Biochemist: How does a small protein grip a surface made largely of methionines, aliphatic side chains and aromatic rings? Such groups offer plenty to bury but few directional bonds to hold a partner in place.

Structural biologist: That is the problem at this site on an NAD(P)-dependent oxidoreductase from Bacillota, where helices, strands and loops all contribute. Every structure and outcome we discuss is computed, with no experimental confirmation.

Biochemist: The target sequence is: MMKIGFIGVGVMGKGMVKNLCKANYDVSIYTRTKDKVLDILDQVTWCDSIKECVKDKDIIMTMVGFPKDVEEVYFESDGIIENVNPNSILIDFTTSTPCLSQKIYKICKDKQIFSLDAPVSGEILVH

The starting 65-residue minibinder, our first parent, is: MVYGTLTIRMTGNEPDPETGRPRWIELVIYLDENGRPIYAEYRADDSDFDPNDFSISITRRRFRR

Folding the sequences together gives this model.
Amino acid sequence: MMKIGFIGVGVMGKGMVKNLCKANYDVSIYTRTKDKVLDILDQVTWCDSIKECVKDKDIIMTMVGFPKDVEEVYFESDGIIENVNPNSILIDFTTSTPCLSQKIYKICKDKQIFSLDAPVSGEILVH
Amino acid sequence: MVYGTLTIRMTGNEPDPETGRPRWIELVIYLDENGRPIYAEYRADDSDFDPNDFSISITRRRFRR
């Protein structure tokens, strides 16, 4: 079974999570505001931290609001990069700046972590 | 050496009003013999429509040895 950690469950992220659950994937979620996802808690594994959310996952998906949020969830010491398993695939669906996307790619490559950008809204950023 | 793929496809749930078709985005991740990613391709239609919601499908395929 594919194990998915999903970080950032706002309006668009919630739709993606619901769709993944309908397809019977094992979905763990972390998001800042639990009150906005109460209606799906019976379909997912709720995580109180990013560390918990990224543990033992095949794919880590992020869908957060702004580039500063992307930087925060990826690079802080309790964030994705310091806590993810090396065999995980990181996919950021957030529309971010090319500079930040290149920073994530370079740091992940140096740590042998596979990372991708797939912005689904606004400008499309391609590596 | 490529031994398989992991494909992640996002399809907009609302059709683009100009084309009548859903916007789509596709990641194709190429896997080695141990199932580890080697490289990926990003593909998308040329729509700039921003749907409110996407369906996600994940497909893993292994090539015959």

Do I25S, L27N and I29E together, on the binder's second strand, cost us any binding?

Structural biologist: Yes, a large loss is predicted. In the parent, Ile25 rests on target Val120, Leu27 on target Ile91 and Ala118, and Ile29 on target Ile89, Phe114 and Leu116. The mutant cannot be placed reliably. Making this whole row polar probably removes much of the hydrophobic grip, though the substitutions can't be judged separately.

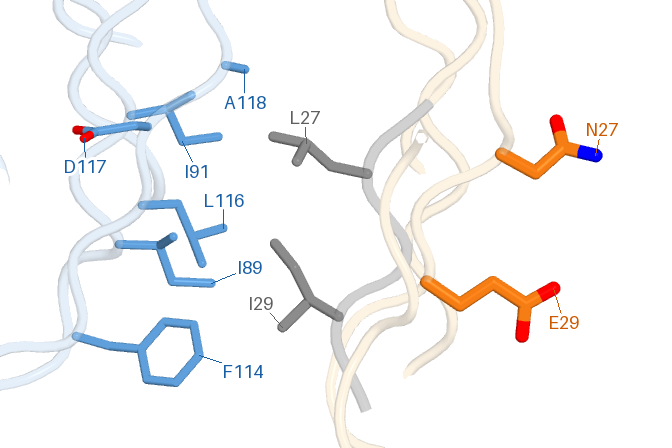
I29E and L27N overlaid on the parent's pose near target Ile89, Ile91, Phe114 and Leu116, with old side chains gray, new ones orange and target residues blue. In every panel, a dashed line is a polar contact in that particular model; some don't hold up in repeat predictions, and the text doesn't count them.

Biochemist: Is L27R alone likely to be harmful?

Structural biologist: Yes, likely harmful. The arginine forms a salt bridge with target Asp117, hydrogen bonds to its backbone and lies against target Leu116 and Ala118. But it gives up target Ile91, and binder Ala40 loses target Leu116. The new polar bonds apparently don't repay lost packing and the cost of desolvating a charge.

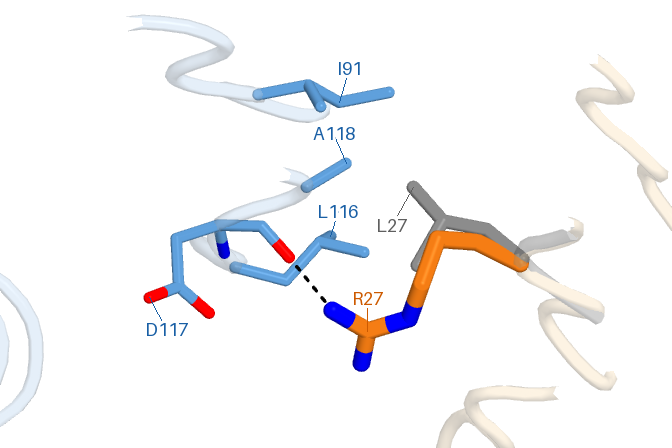
L27R with target Ile91, Leu116, Asp117 and Ala118.

Biochemist: Is the F54A mutant, on the fourth strand, a poorer binder than the parent?

Structural biologist: No, it is predicted to be equivalent. The ring's contacts with target Met12 and Val120 disappear, but the binder shifts, and the backbones of its residues 51 and 54 hydrogen bond to target Asn19. That rearrangement may compensate. We keep the parent.

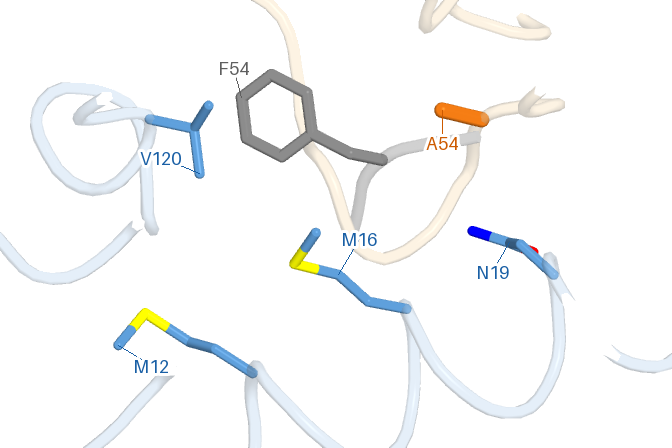
F54A with target Met12, Met16, Asn19 and Val120.

Biochemist: Would a mutant with L6A, I8L and P37N bind better or worse?

Structural biologist: Far worse, by prediction, with no dependable pose. Leu6 and Ile8, on the binder's first strand, only graze the target around its Ile59, while the loop residue Pro37 sits against target Ile89 and Phe114. Losing that nonpolar ring or disturbing the binder's own packing could each be responsible.

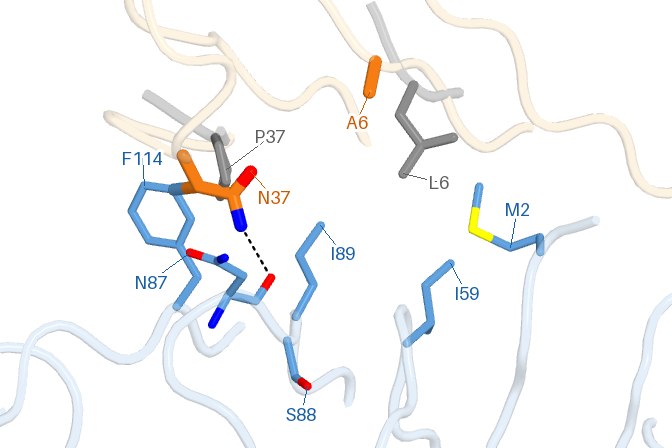
P37N and L6A with target Met2, Ile59, Ile89 and Phe114.

Biochemist: Is binding lost with N52M, in the loop before the fourth strand?

Structural biologist: No, predicted binding is preserved. The asparagine brushes target Met12, and methionine merely brushes that residue and target Val11. Binder Asp53 picks up target Gly15, but there seems to be too little new burial to matter.

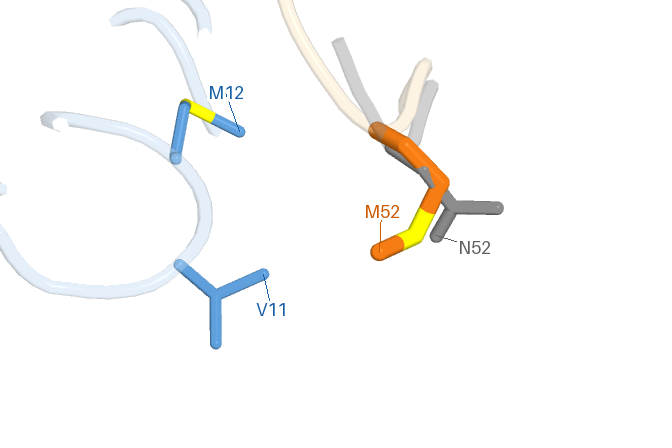
N52M with target Val11 and Met12.

Biochemist: Does N52L cost us anything?

Structural biologist: No cost; binding holds in the model. Leucine makes proper contact with target Val11, yet brings no advantage. Similar results with asparagine, methionine and leucine suggest a peripheral position, and Asn52 stays.

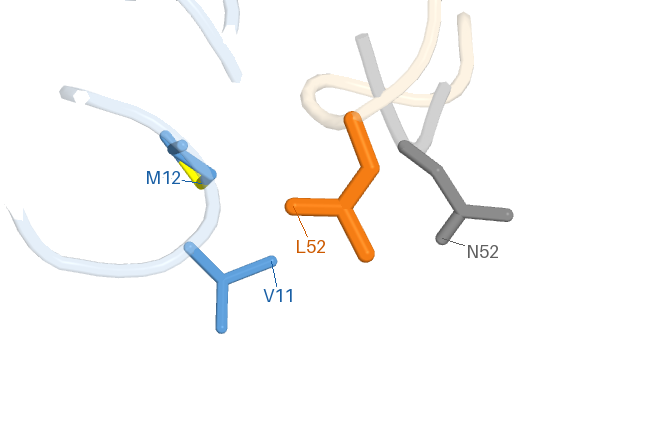
N52L with target Val11 and Met12.

Biochemist: Are L6V, I56S and I58V together likely to be harmful?

Structural biologist: Yes, likely very harmful. On the parent's fourth strand, Ile56 covers target Met16 and Leu20, and Ile58 leans on target Tyr25, with backbone hydrogen bonds to target Asn19 and Tyr25 respectively. No trustworthy complex emerges for the mutant. All the side chains shrink, and I suspect the polar serine most, but nothing isolates it.

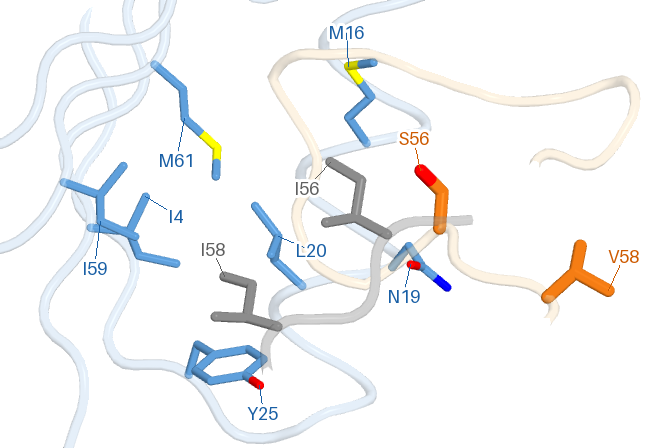
I58V and I56S overlaid on the parent's pose near target Met16, Asn19, Leu20 and Tyr25.

Biochemist: Is the mutant with L6R, R23D and Y42I a poorer binder?

Structural biologist: Yes, much poorer in the prediction, and its placement is uncertain. Tyr42, on the binder's third strand, had contacted target Ala118, while Arg23 only skimmed target Val120. Arginine at 6 would bring charge near target Ile59 and Ile89, which might be as damaging as removing the aromatic ring.

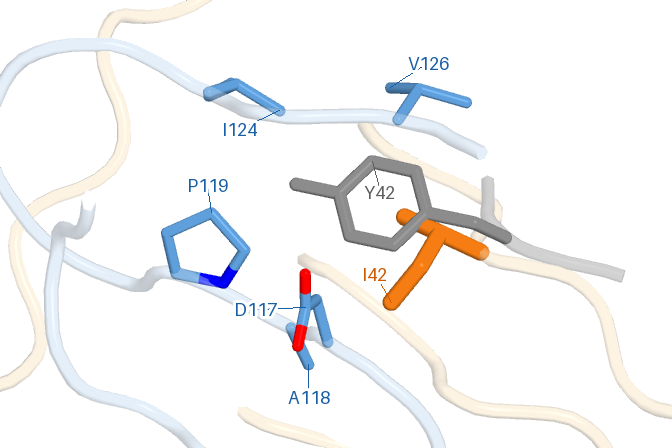
Y42I overlaid on the parent's pose near target Ala118, Pro119 and Ile124.

Biochemist: Would P37R, Y42H and F54H together bind better or worse?

Structural biologist: Worse, the model says. Arg37 retains target Ile89 and Phe114 and bonds to the backbone of target Gln112. His42 touches target Ala118 and Val126, while His54 trades target Met12 and Val120 for Met16 and hydrogen bonds to Asn19. The binder shifts, however, separating its Ala40 from target Leu116 and its Ile56 from target Met16. Added hydrogen bonds again seem a poor exchange for nonpolar contact.

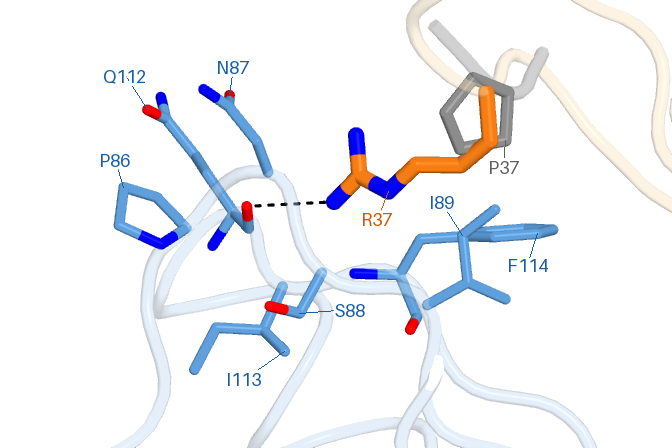
P37R with target Ile89, Gln112 and Phe114.

Biochemist: Is binding lost with L27R, S55V and I56V?

Structural biologist: Yes, predicted binding declines. Arg27 again leaves target Ile91 and pairs with target Asp117. Val55, like serine, hardly meets target Asn19, and Val56 keeps target Met16 and Leu20 but loses the backbone bond to Asn19. Binder Ile25, Ala40 and Tyr42 also lose contacts. Since L27R is unfavorable alone, the valines need not be at fault.

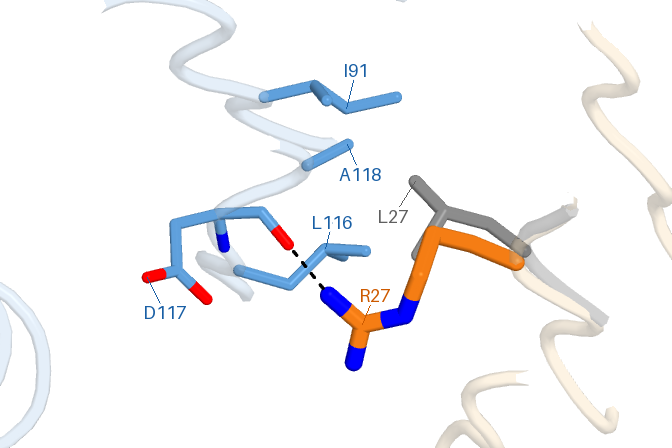
L27R with target Ile91, Leu116, Asp117 and Ala118.

Biochemist: Does I25H cost us anything?

Structural biologist: No, binding is expected to hold. Histidine lets go of target Val120 and finds no stable partner. As the binder resettles, its Leu6 reaches target Ile59 and its Phe49 reaches target Met16, perhaps offsetting the loss. The isoleucine looks dispensable, but with no gain it remains.

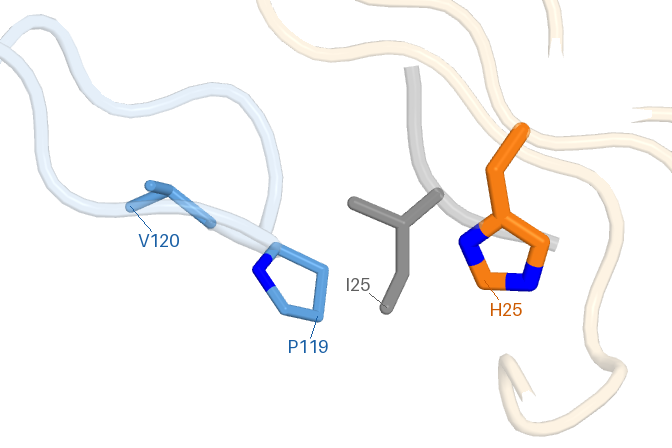
I25H with target Pro119 and Val120.

Biochemist: Is S55T, on the fourth strand, likely to be harmful?

Structural biologist: No, likely beneficial, and this mutant becomes the parent. Threonine only grazes target Asn19, as serine does, so its own contacts don't explain the gain. Elsewhere, binder Met10 gains target Met16, Tyr42 gains target Pro119, and Leu27 moves from target Ala118 to Leu116. Beta-branched residues favor strands, so threonine may steady the sheet and improve its seating.

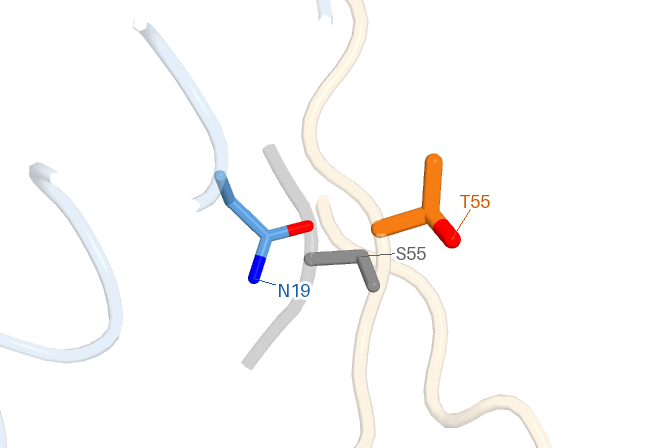
S55T with target Asn19.

Biochemist: Is the D50E mutant a poorer binder than this new parent?

Structural biologist: Yes, it is predicted to be poorer. The aspartate, in a loop, has no lasting target contact, whereas the longer glutamate reaches target Ser121. But the parent's backbone hydrogen bond from Ser47 to Ser121 disappears, as do the contacts of binder Met10 with target Met16 and binder Tyr42 with target Pro119. The extra reach may unsettle a well-placed loop.

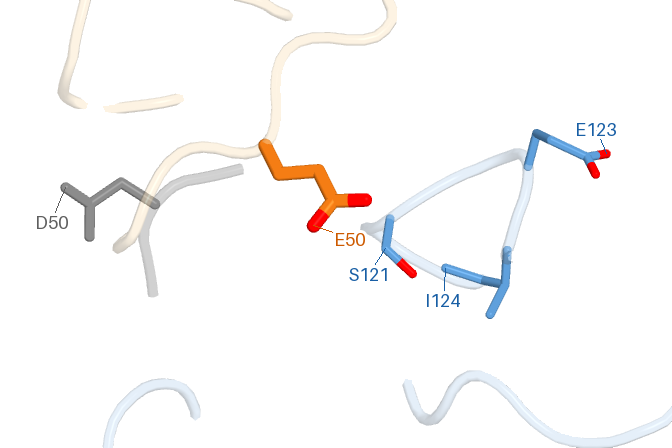
D50E near target Ser121, Glu123 and Ile124, with the parent overlaid on the mutant's pose.

Biochemist: Would L27F, P37A and I56A together bind better or worse?

Structural biologist: Far worse, as modelled. Phe27 leaves target Ile91 and lies across target Leu116, Ala118 and Ile124. Ala37 keeps proline's partners, but Ala56 loses target Met16 and Asn19 and scarcely reaches Leu20. The pose shifts, and binder Tyr42 loses its bond to the target's Pro119 backbone. Extra bulk in one place and a gap in another plausibly spoil the fit, even though all remain nonpolar.

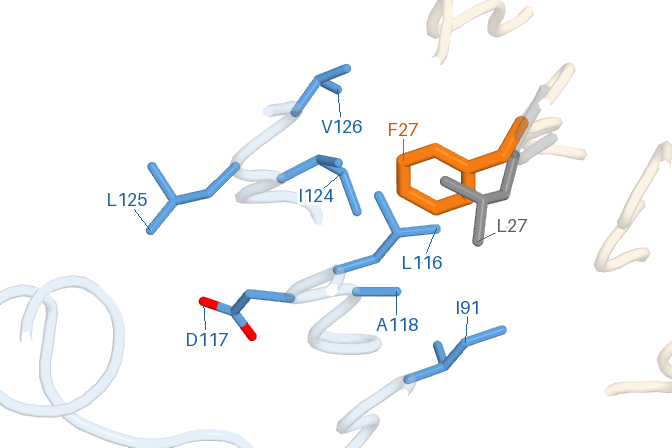
L27F with target Ile91, Leu116, Ala118 and Ile124.

Biochemist: Is binding lost with L27G, I29K and I58L?

Structural biologist: Yes, predicted binding falls sharply, leaving no credible pose. Glycine removes the side chain covering target Ile91 and Leu116, and lysine brings charge to target Ile89, Phe114 and Leu116. Leucine facing target Tyr25 looks milder, but its effect can't be separated.

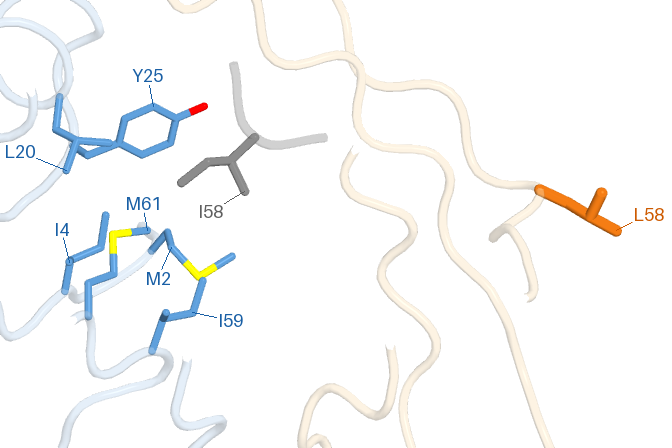
I58L overlaid on the parent's pose near target Leu20, Tyr25 and Ile59.

Biochemist: Does Y42W cost us anything?

Structural biologist: Yes, the model shows a loss. Tyrosine contacts target Ala118 and Pro119 and hydrogen bonds to the Pro119 backbone. Tryptophan keeps Ala118 and reaches target Ile124, but loses both interactions with Pro119. Binder Phe49 also loses its backbone bond to target Ser121. Tyrosine's size and hydroxyl appear to suit this loop better.

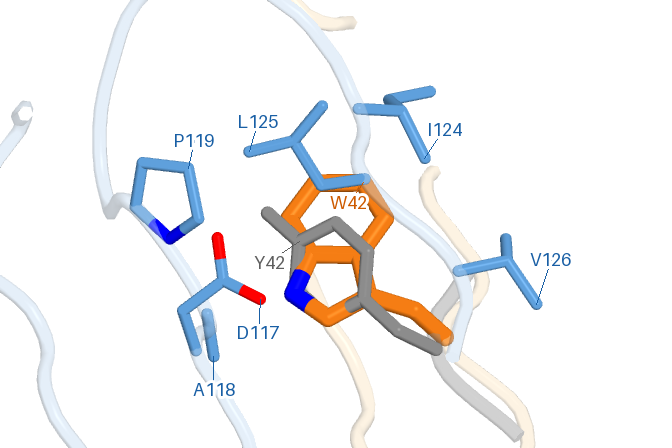
Y42W with target Ala118, Pro119 and Ile124.

Biochemist: Are P37Y, P51L and F54I together likely to be harmful?

Structural biologist: Yes, likely harmful. Tyr37 keeps target Phe114 but loses Ile89. Leu51 keeps target Met12 and exchanges Val11 and Gly122 for Met63 and Val120. Ile54 touches only target Asn19, whereas this parent's phenylalanine also covers target Met12, Gly15 and Met16 and has a backbone bond to Asn19. Binder Ser47 loses its bond to target Ser121 too. Removing the prolines may loosen the loops, though that is conjecture.

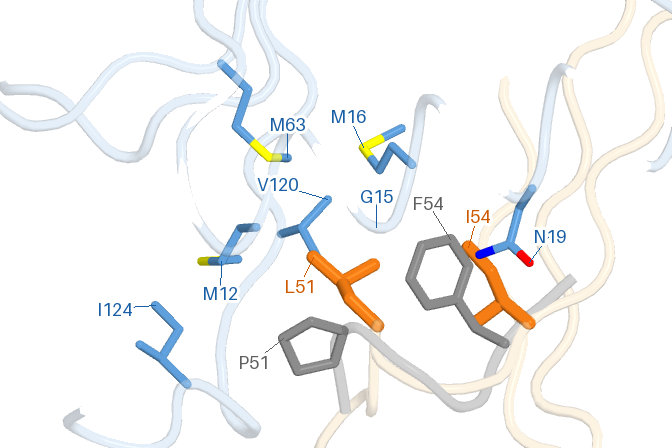
P51L and F54I with target Met12, Met16, Asn19, Met63 and Val120.

Biochemist: Is the Y39H mutant, on the third strand, a poorer binder?

Structural biologist: Yes, poorer by prediction. Either ring only brushes target Phe114, so local contacts offer little explanation. Farther away, binder Ser47 and Phe49 lose their backbone bonds to target Ser121, and binder Met10 loses target Met16, which suggests an indirect effect on how the binder sits.

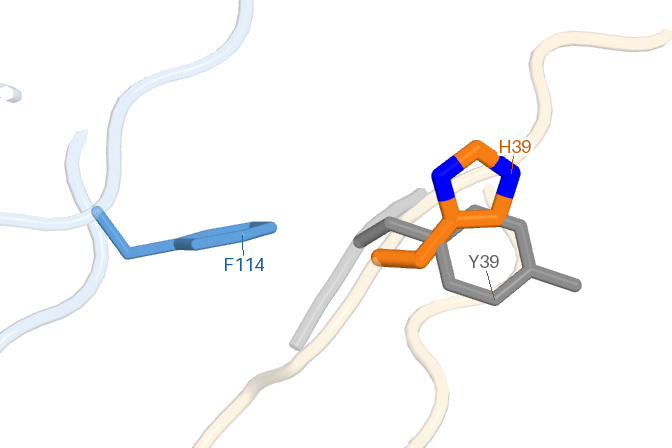
Y39H with target Phe114.

Biochemist: Would E18R, S47T and F54L together bind better or worse?

Structural biologist: Better, according to the model, so we carry them forward. Loop position 18 has no persistent target contact with either charge. Thr47 keeps the backbone pairing with target Ser121 and adds further hydrogen bonding to it. Leu54 gives up target Met12, Gly15 and Met16 but retains its contact and backbone bond with Asn19. Firmer attachment at Ser121 is a plausible cause, but no single substitution can be credited.

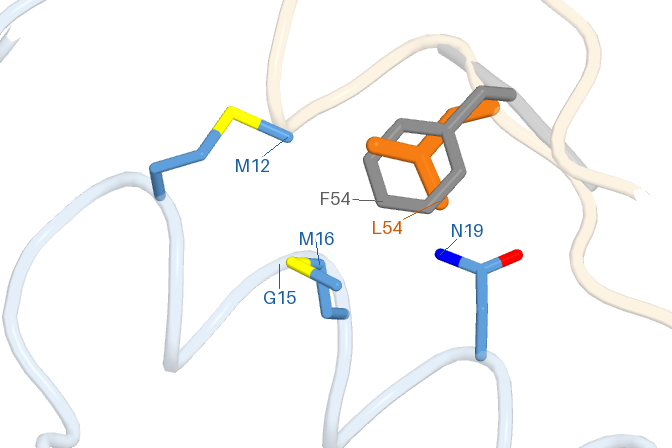
F54L with target Met12, Gly15, Met16 and Asn19.

Biochemist: Which design is best overall?

Structural biologist: That one, carrying E18R, S47T, F54L and S55T. Its interface is confidently modelled, and it is predicted to bind far better than the start. Its sequence is: MVYGTLTIRMTGNEPDPRTGRPRWIELVIYLDENGRPIYAEYRADDTDFDPNDLTISITRRRFRR

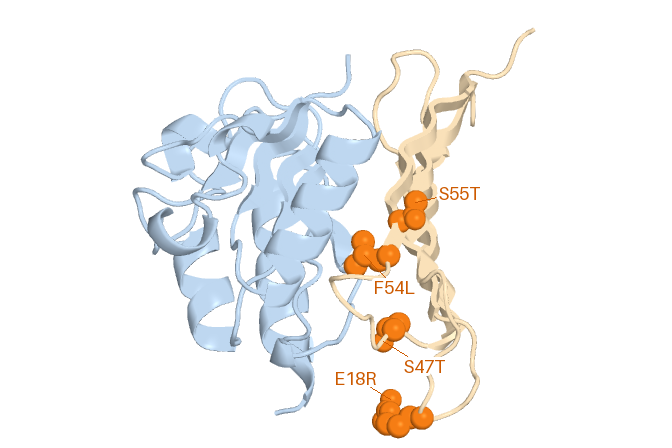
The whole final complex, with the target pale blue, the binder pale orange and side chains that differ from the start as orange spheres.

Biochemist: So what does this target want from a binder?

Structural biologist: The predictions favor a hydrophobic sheet face with closely fitted side chains. Binder Leu27, Ile29, Pro37 and Ala40 cover the patch formed by target Ile89, Ile91, Phe114 and Leu116. Binder Met10, Phe49, Pro51 and Ile56 cover target Val11, Met12, Met16, Leu20 and Val120, with Ile58 against target Tyr25. Support for keeping most of these comes from their contacts and from combined substitutions, so their individual importance is uncertain.

Around that packing, the favored hydrogen bonds mostly involve backbone: binder Tyr42 to target Pro119, Thr47 and Phe49 to target Ser121, Leu54 to target Asn19, and Ile58 to target Tyr25. Threonine is preferred to serine at binder position 55, while 25, 52 and 54 tolerated the single substitutions tried.

The predictions argue against making the second strand's nonpolar row polar, or putting arginine at 27 even for a salt bridge. They also disfavor tryptophan at 42, histidine at 39 and glutamate at 50, all of which cost backbone bonding to target Ser121. Mutants with serine or alanine at 56 fare badly too, though always alongside other changes, so a sizeable aliphatic side chain is the safer choice there.